The target was an eRF1 domain-containing protein.

Target sequence: MNTFFNLMATEPARAFYGLKHIEMANEHLAIETLLLSDSLFRSNDIKQRKKYVNLVESIKEQGANVLIFSSMHPSGEQLSLLSGIAAILKFPLHELEDEDMSDSDDADENNESNKK

Starting minibinder sequence: TAAQLLGISKDGLLYVIRVESKNSIVLKGINYETGKDKEWTYKIKGITKKDIWKAAKELAKPFKGIDPDKIKFDEKLFKKIVKENN

This is the structural model for those sequences.
């Protein structure tokens, strides 16, 4: 967990959390290390548990290192606060940031932020 | 203290591995259909691929319907862990 939080502060385009970001990163074959809480496999939502298992299998087949944290350990509790799934990327994916920034820029600034 | 994913059974079982001590590892089966798990401790010296298969069968016994022969084990990870702890 410490490496992940350090990257969030220093190289934010290489450290993402949440199922949607990890799915997008996997499509780009960008995942170096996947971090998971074991609580994801004990949730009440069977469809979501199977979705996580299929995603993990795909990521592992790409050669990524998959780490599973106990939700009863402080590191697993920290990971659960991030939705229980996080990834460290091999390379930055500004594409994920650009999507979020595009929406915010349109809301906060005039048409100059919509440059083509 | 993080465990590493060693293999997945589509029938409902995750196999994870962690180093328990200098000369022992723990294989753990997590059944994501039921939330039950089981652990098996192994001494690192002398452990073979046959021993991994035997351990996978033992871990699968409480979880009916699971075929350990259909599991894709990460043999590189296992060999790396054994090498680093010998």
């Amino acid at each position: 967990m410490n490496t992940f939080f350090n990257l969030m502060a220093t190289e934010p385009a290489r450290a993402f959390y949440g199922l949607k970001h990890i799915e997008m990163a996997n499509e780009h074959l960008a995942i170096e290390t996947l971090l998971l809480s074991d609580s994801l496999f004990r949730s009440n939502d069977i469809k979501q548990r199977k979705k996580y298992v299929n995603l993990v299998e795909s990521i592992k087949e790409q050669g990524a290192n998959v780490l599973i944290f106990s939700s009863m350990h402080p590191s697993g509790e920290q990971l659960s606060l991030l939705s229980g799934i996080a990834a460290i990327l091999k390379f930055p994916l500004h594409e994920l940031e650009d999507e979020d920034m595009s929406d915010s820029d349109d809301a906060d600034e005039n048409n100059e932020s919509n440059k083509k | 203290t993080a465990a590493q994913l060693l293999g997945i059974s589509k029938d409902g079982l995750l196999y994870v591995i962690r180093v328990e001590s200098k000369n022992s590892i723990v294989l753990k089966g997590i059944n994501y259909e039921t939330g039950k798990d089981k652990e098996w401790t192994y001494k690192i010296k002398g452990i073979t691929k046959k021993d991994i298969w035997k351990a996978a069968k033992e871990l699968a016994k409480p979880f009916k319907g699971i075929d350990p022969d259909k599991i894709k084990f990460d043999e590189k990870l296992f060999k790396k862990i054994v090498k680093e702890n010998n």

All structures and binding changes described here were predicted by computer, not measured in the laboratory.

The first mutant, D74F, replaced a binder loop aspartate that lay against target K60 and formed a salt bridge with it. With the starting design as the reference, predicted affinity decreased sharply, and the substitution was dropped. The mutant could not be placed reliably on the target. Phenylalanine cannot pair with the charge of a lysine, so loss of the salt bridge was a plausible cause.

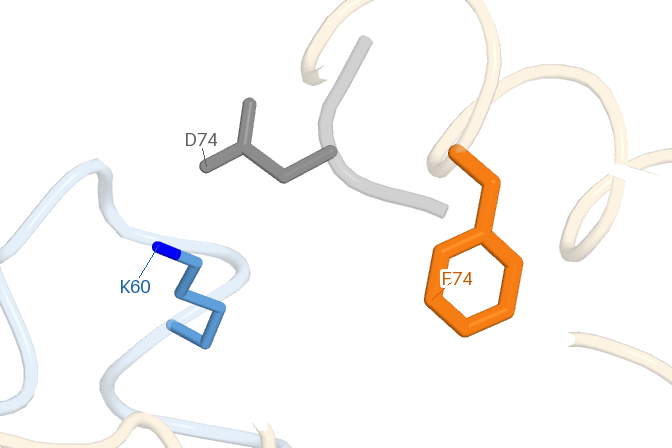
D74F, laid onto the reference's pose beside target K60, with the old side chain gray, the new one orange and the target residue blue. The close-ups each come from a single predicted structure, whose polar contacts are dashed; the text follows the consensus of the predictions, so the two can differ.

V16F altered a valine in the binder's second strand that rested against target I68. Modelled engagement of the target intensified, and this mutant became the reference. F16 kept the contact with I68, while binder L14 gained one with target V53 and binder I30 one with target F41. The larger ring probably helped the hydrophobic surfaces settle together, outweighing a new approach of binder D37 to the like-charged target D38.

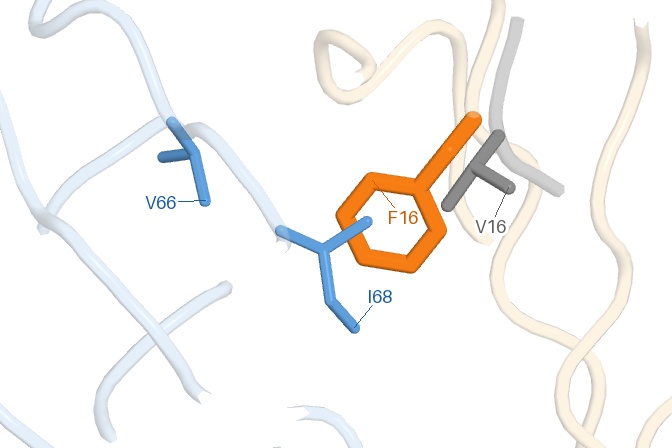
V16F with target V66 and I68.

A3L enlarged a first-strand alanine whose backbone was hydrogen-bonded to that of target I68. After this substitution, predicted affinity was far lower, and the V16F design remained the reference. No dependable bound arrangement emerged, so contacts could not explain the result. Leucine may have been hard to accommodate in the binder as it then stood.

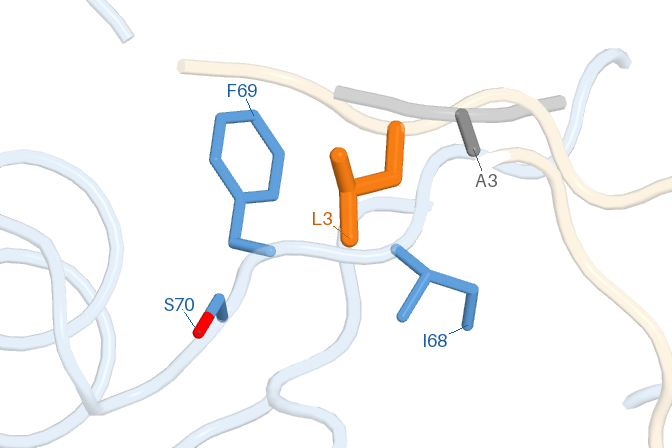
A3L with target I68, F69 and S70.

L5W replaced a first-strand leucine that packed against target K60 and V66 and hydrogen-bonded to both through its backbone. Computed affinity fell steeply relative to the reference, and leucine was kept. The mutant's position on the target was uncertain. A likely reading was that the bulky indole did not fit where the binder's strand paired with the target's.

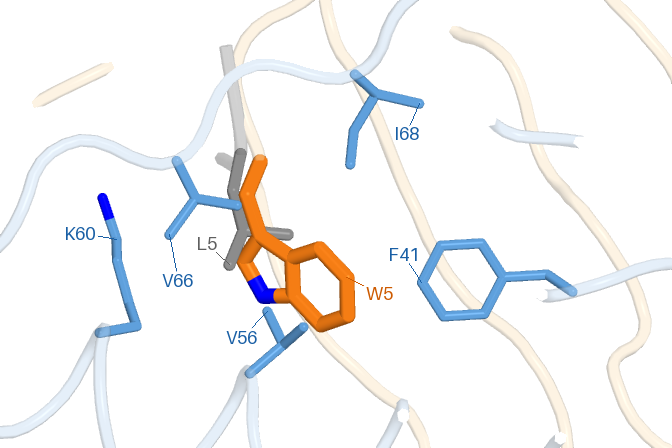
L5W with target F41, V56, K60, V66 and I68.

Y15L changed a second-strand tyrosine that made no lasting contact with the target. Predicted engagement strengthened, and V16F+Y15L became the reference. L15 made no lasting contact either, so the interface offered no direct explanation. The effect may have arisen within the binder, perhaps in how the strand presented the neighboring L14 and F16.

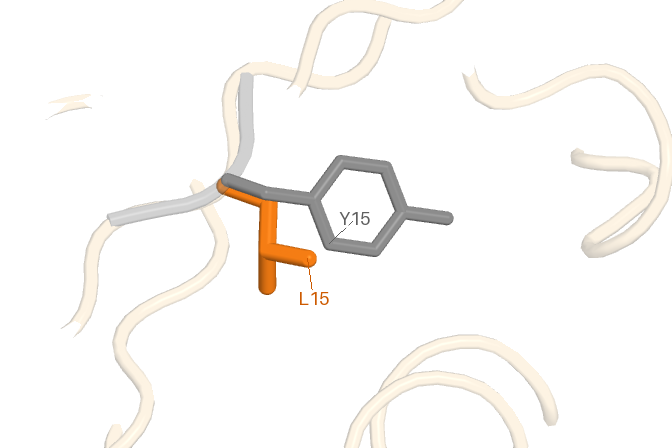
Y15L, with no target residue near enough to be drawn.

K10H replaced a loop lysine that had formed a salt bridge with target E57 in the starting design but had no steady partner in the reference. Afterward, the expected affinity was about the same, and the substitution was not retained. H10 formed a hydrogen bond to E57. Such a bond may yield little when both groups can interact with water instead.

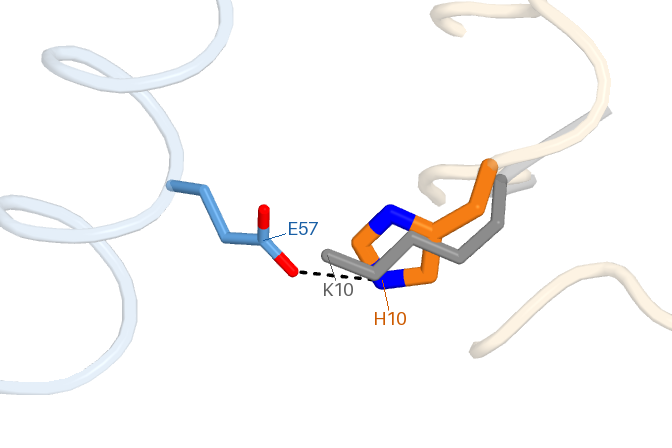
K10H with target E57.

G35V added a side chain to a fourth-strand glycine that only grazed target F41, R42 and R49. Predicted affinity was roughly maintained, and the reference stood. V35 lay against target R42 and R49, binder Y32 reached target K50, and binder K72 formed salt bridges with target E57 and E61. These additions, all involving flexible, charged target side chains, apparently brought little net benefit.

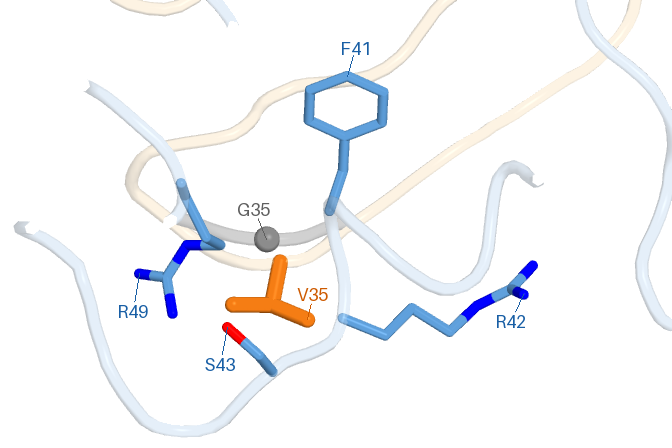
G35V with target F41, R42, S43 and R49.

A3V returned to the alanine whose backbone paired with target I68. Modelled engagement waned greatly, and the mutant was set aside. V3 preserved the backbone bond and added packing against I68. Elsewhere, binder K28 lost its packing against target D38, and binder K72 gained a salt bridge with target E61. These changes did not readily explain so large a loss, though valine's branching next to the backbone may have been awkward here.

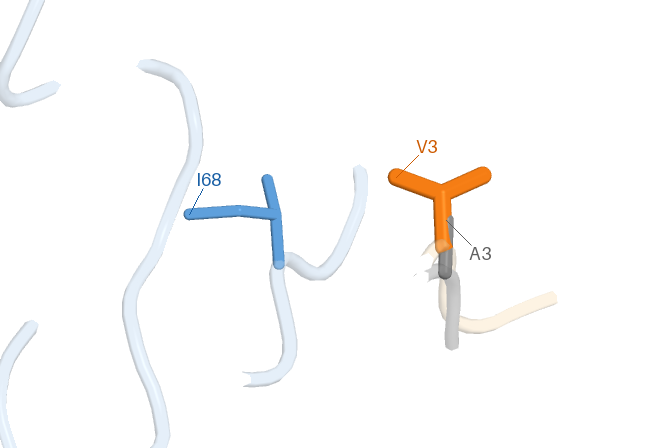
A3V with target I68.

L14K put a charge in place of a second-strand leucine that touched target F41 and V53. Predicted affinity was much lower afterward, and leucine stayed. K14 left those hydrophobic partners for a salt bridge with target E57, while binder E33 lost its backbone hydrogen bond to target R49 and its salt bridge with target K50. Neither the new ion pair nor the separation of binder D37 from target D38 seemed to repay the lost packing and loop contacts.

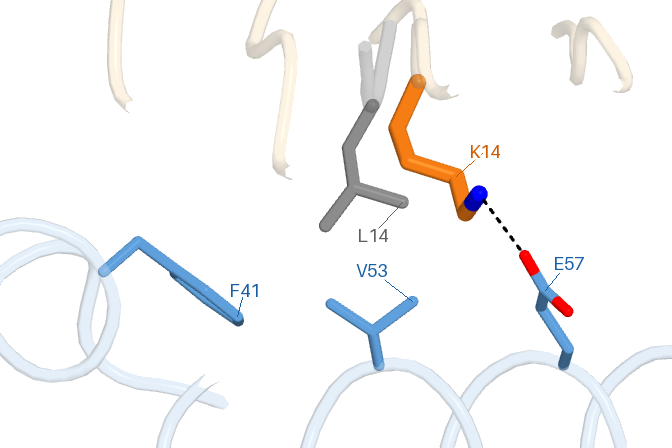
L14K with target F41, V53 and E57.

A2L lengthened an alanine near the binder's amino terminus that sat against target L67 and F69. Computed affinity decreased, leaving the reference unchanged. L2 touched the same target residues, while binder Y32 gained contact with target K50 and binder K72 paired with target E61. The contacts gave no clear cause, but the extra bulk found no new partner.

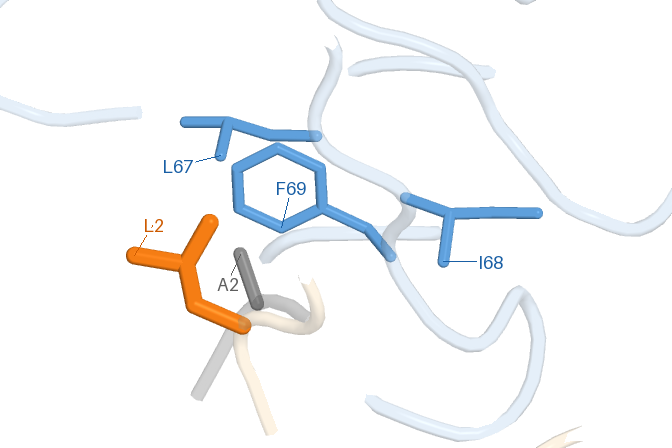
A2L with target L67, I68 and F69.

A2I placed a differently branched side chain at the same alanine, beside target L67 and F69. Predicted engagement weakened, and alanine was again kept. I2 retained both partners, and binder T1, Y32 and K72 gained contacts with target H73, K50 and E57, respectively. Taken with the leucine mutant, this suggested that the site preferred a small residue despite its hydrophobic surroundings.

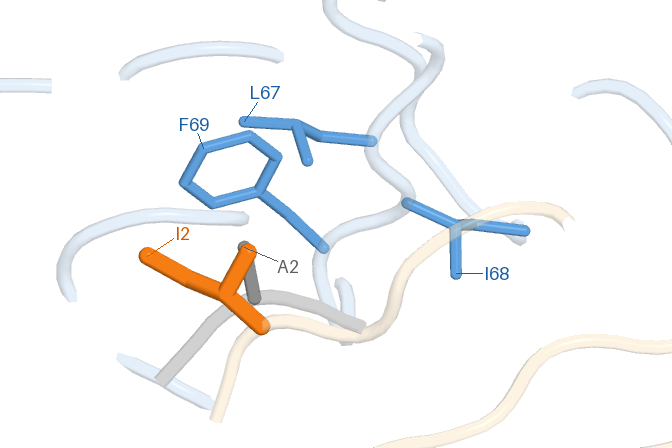
A2I with target L67, I68 and F69.

Q4E introduced a negative charge at a first-strand glutamine that lay against target L67. After the substitution, modelled affinity was essentially the same, and glutamine was retained. E4 also lay against L67. The two side chains are nearly identical in shape, which probably mattered more to this contact than their charge.

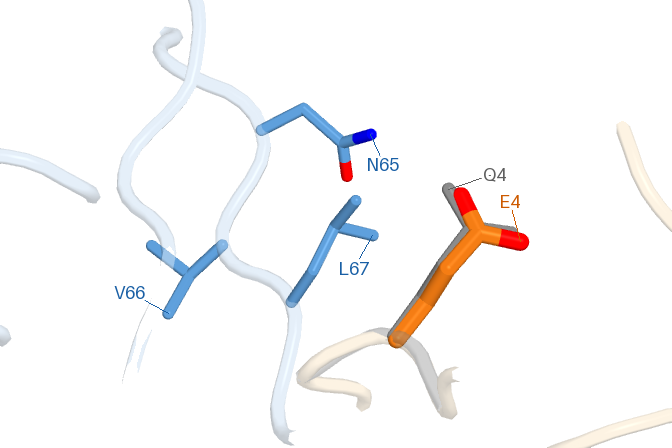
Q4E with target N65, V66 and L67.

Y32R replaced a loop tyrosine that touched target V53 and hydrogen-bonded through its backbone to target R49. Predicted affinity declined relative to the reference, and the mutant was not carried forward. R32 kept both interactions, so no lost contact accounted for the decline. An aromatic ring may have covered V53 better, and a positive charge may have been unwelcome near target R49 and K50.

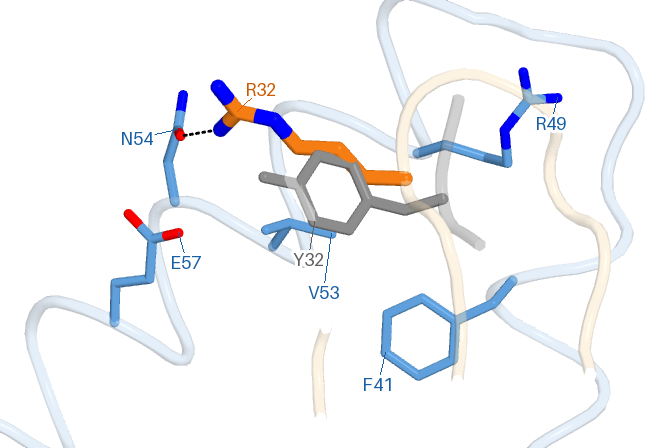
Y32R with target F41, R49, V53, N54 and E57.

L5Q put a polar side chain of similar size in place of the leucine lying against target K60 and V66. Computed engagement waned markedly, and the reference was kept. Q5 preserved the backbone hydrogen bonds and both packing partners, and binder I8, Y32 and K72 even gained contacts with target V53, K50 and E57, respectively. The likely cost was burying an amide against nonpolar atoms. Together with L5W, this pointed to a need for both moderate size and hydrophobicity.

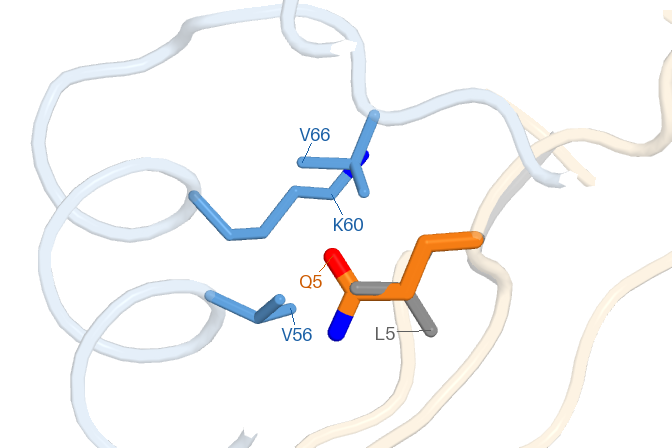
L5Q with target V56, K60 and V66.

G35W installed an indole at the glycine that lightly brushed target F41, R42 and R49. Predicted affinity was lower afterward, and glycine remained. W35 leaned on R49, but binder E33 lost its backbone hydrogen bond to that arginine. Since valine had been tolerated, the position appeared to have room for a modest side chain, whereas a very large one disturbed the neighboring loop's hold.

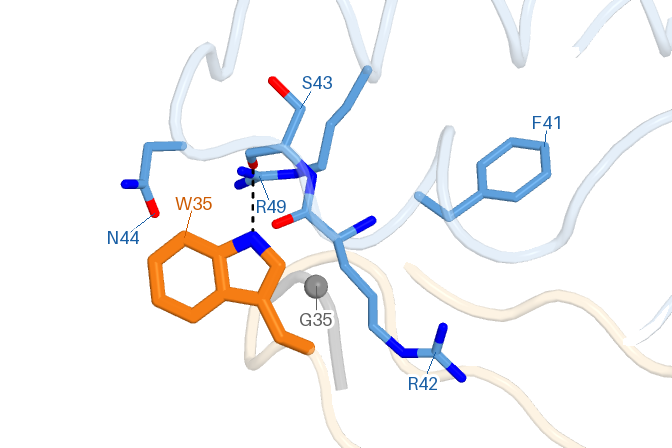
G35W with target F41, R42, S43, N44 and R49.

A3L was then made in the V16F+Y15L reference, again replacing the alanine whose backbone bonded to target I68. Predicted affinity increased, and the substitution was kept. L3 preserved the backbone bond and packed against I68, as binder F16 did. Valine had also touched I68, so leucine's longer reach and more distant branch point probably mattered. The earlier A3L mutant differed only in carrying Y15, which suggested that the benefit depended on binder position 15, although the contacts did not show how.

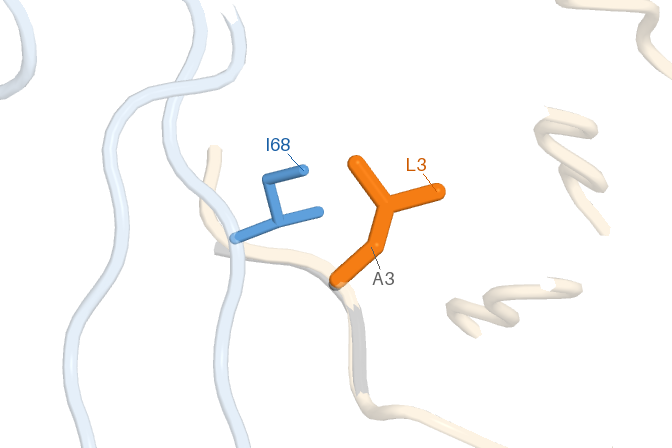
A3L with target I68.

The best design overall was A3L+Y15L+V16F. Its interface was modelled with confidence, and it was predicted to bind far better than the starting design.

Final sequence: TALQLLGISKDGLLLFIRVESKNSIVLKGINYETGKDKEWTYKIKGITKKDIWKAAKELAKPFKGIDPDKIKFDEKLFKKIVKENN

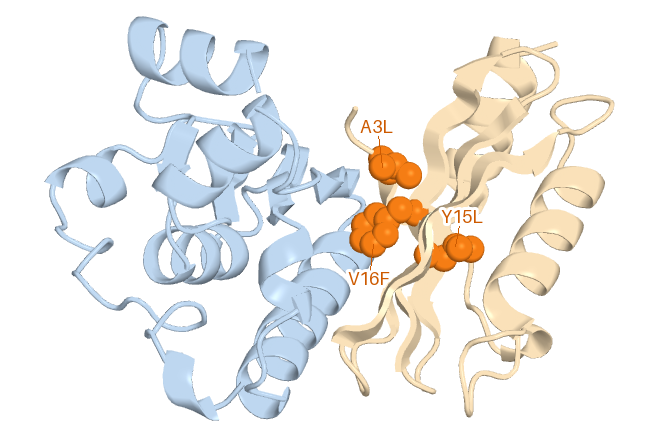
The whole final complex, with the target pale blue, the binder pale orange and the side chains introduced by A3L+Y15L+V16F as orange spheres.

For this target, the predictions favored a binder whose first strand paired with the backbone of target V66 and I68, supported by closely fitted hydrophobic side chains. On the binder, that meant leucine at position 5 against target K60 and V66, leucine at 14 against target F41 and V53, and phenylalanine at 16 against target I68. Leucine at 3 also suited I68, but only alongside leucine at 15, away from the interface. Around this core, the preferred binder residues were a small alanine at 2, a tyrosine at 32 beside target V53, and an aspartate at 74 paired with target K60.

The predictions disfavored a polar or oversized side chain at binder position 5, positive charge at 14 or 32, valine at 3, added bulk at 2, tryptophan at 35 and phenylalanine at 74. Modest changes at 4, 10 and 35 made little difference. Added contacts alone were a poor guide to predicted affinity, which seemed to depend more on matching each side chain's size, shape and polarity to its site.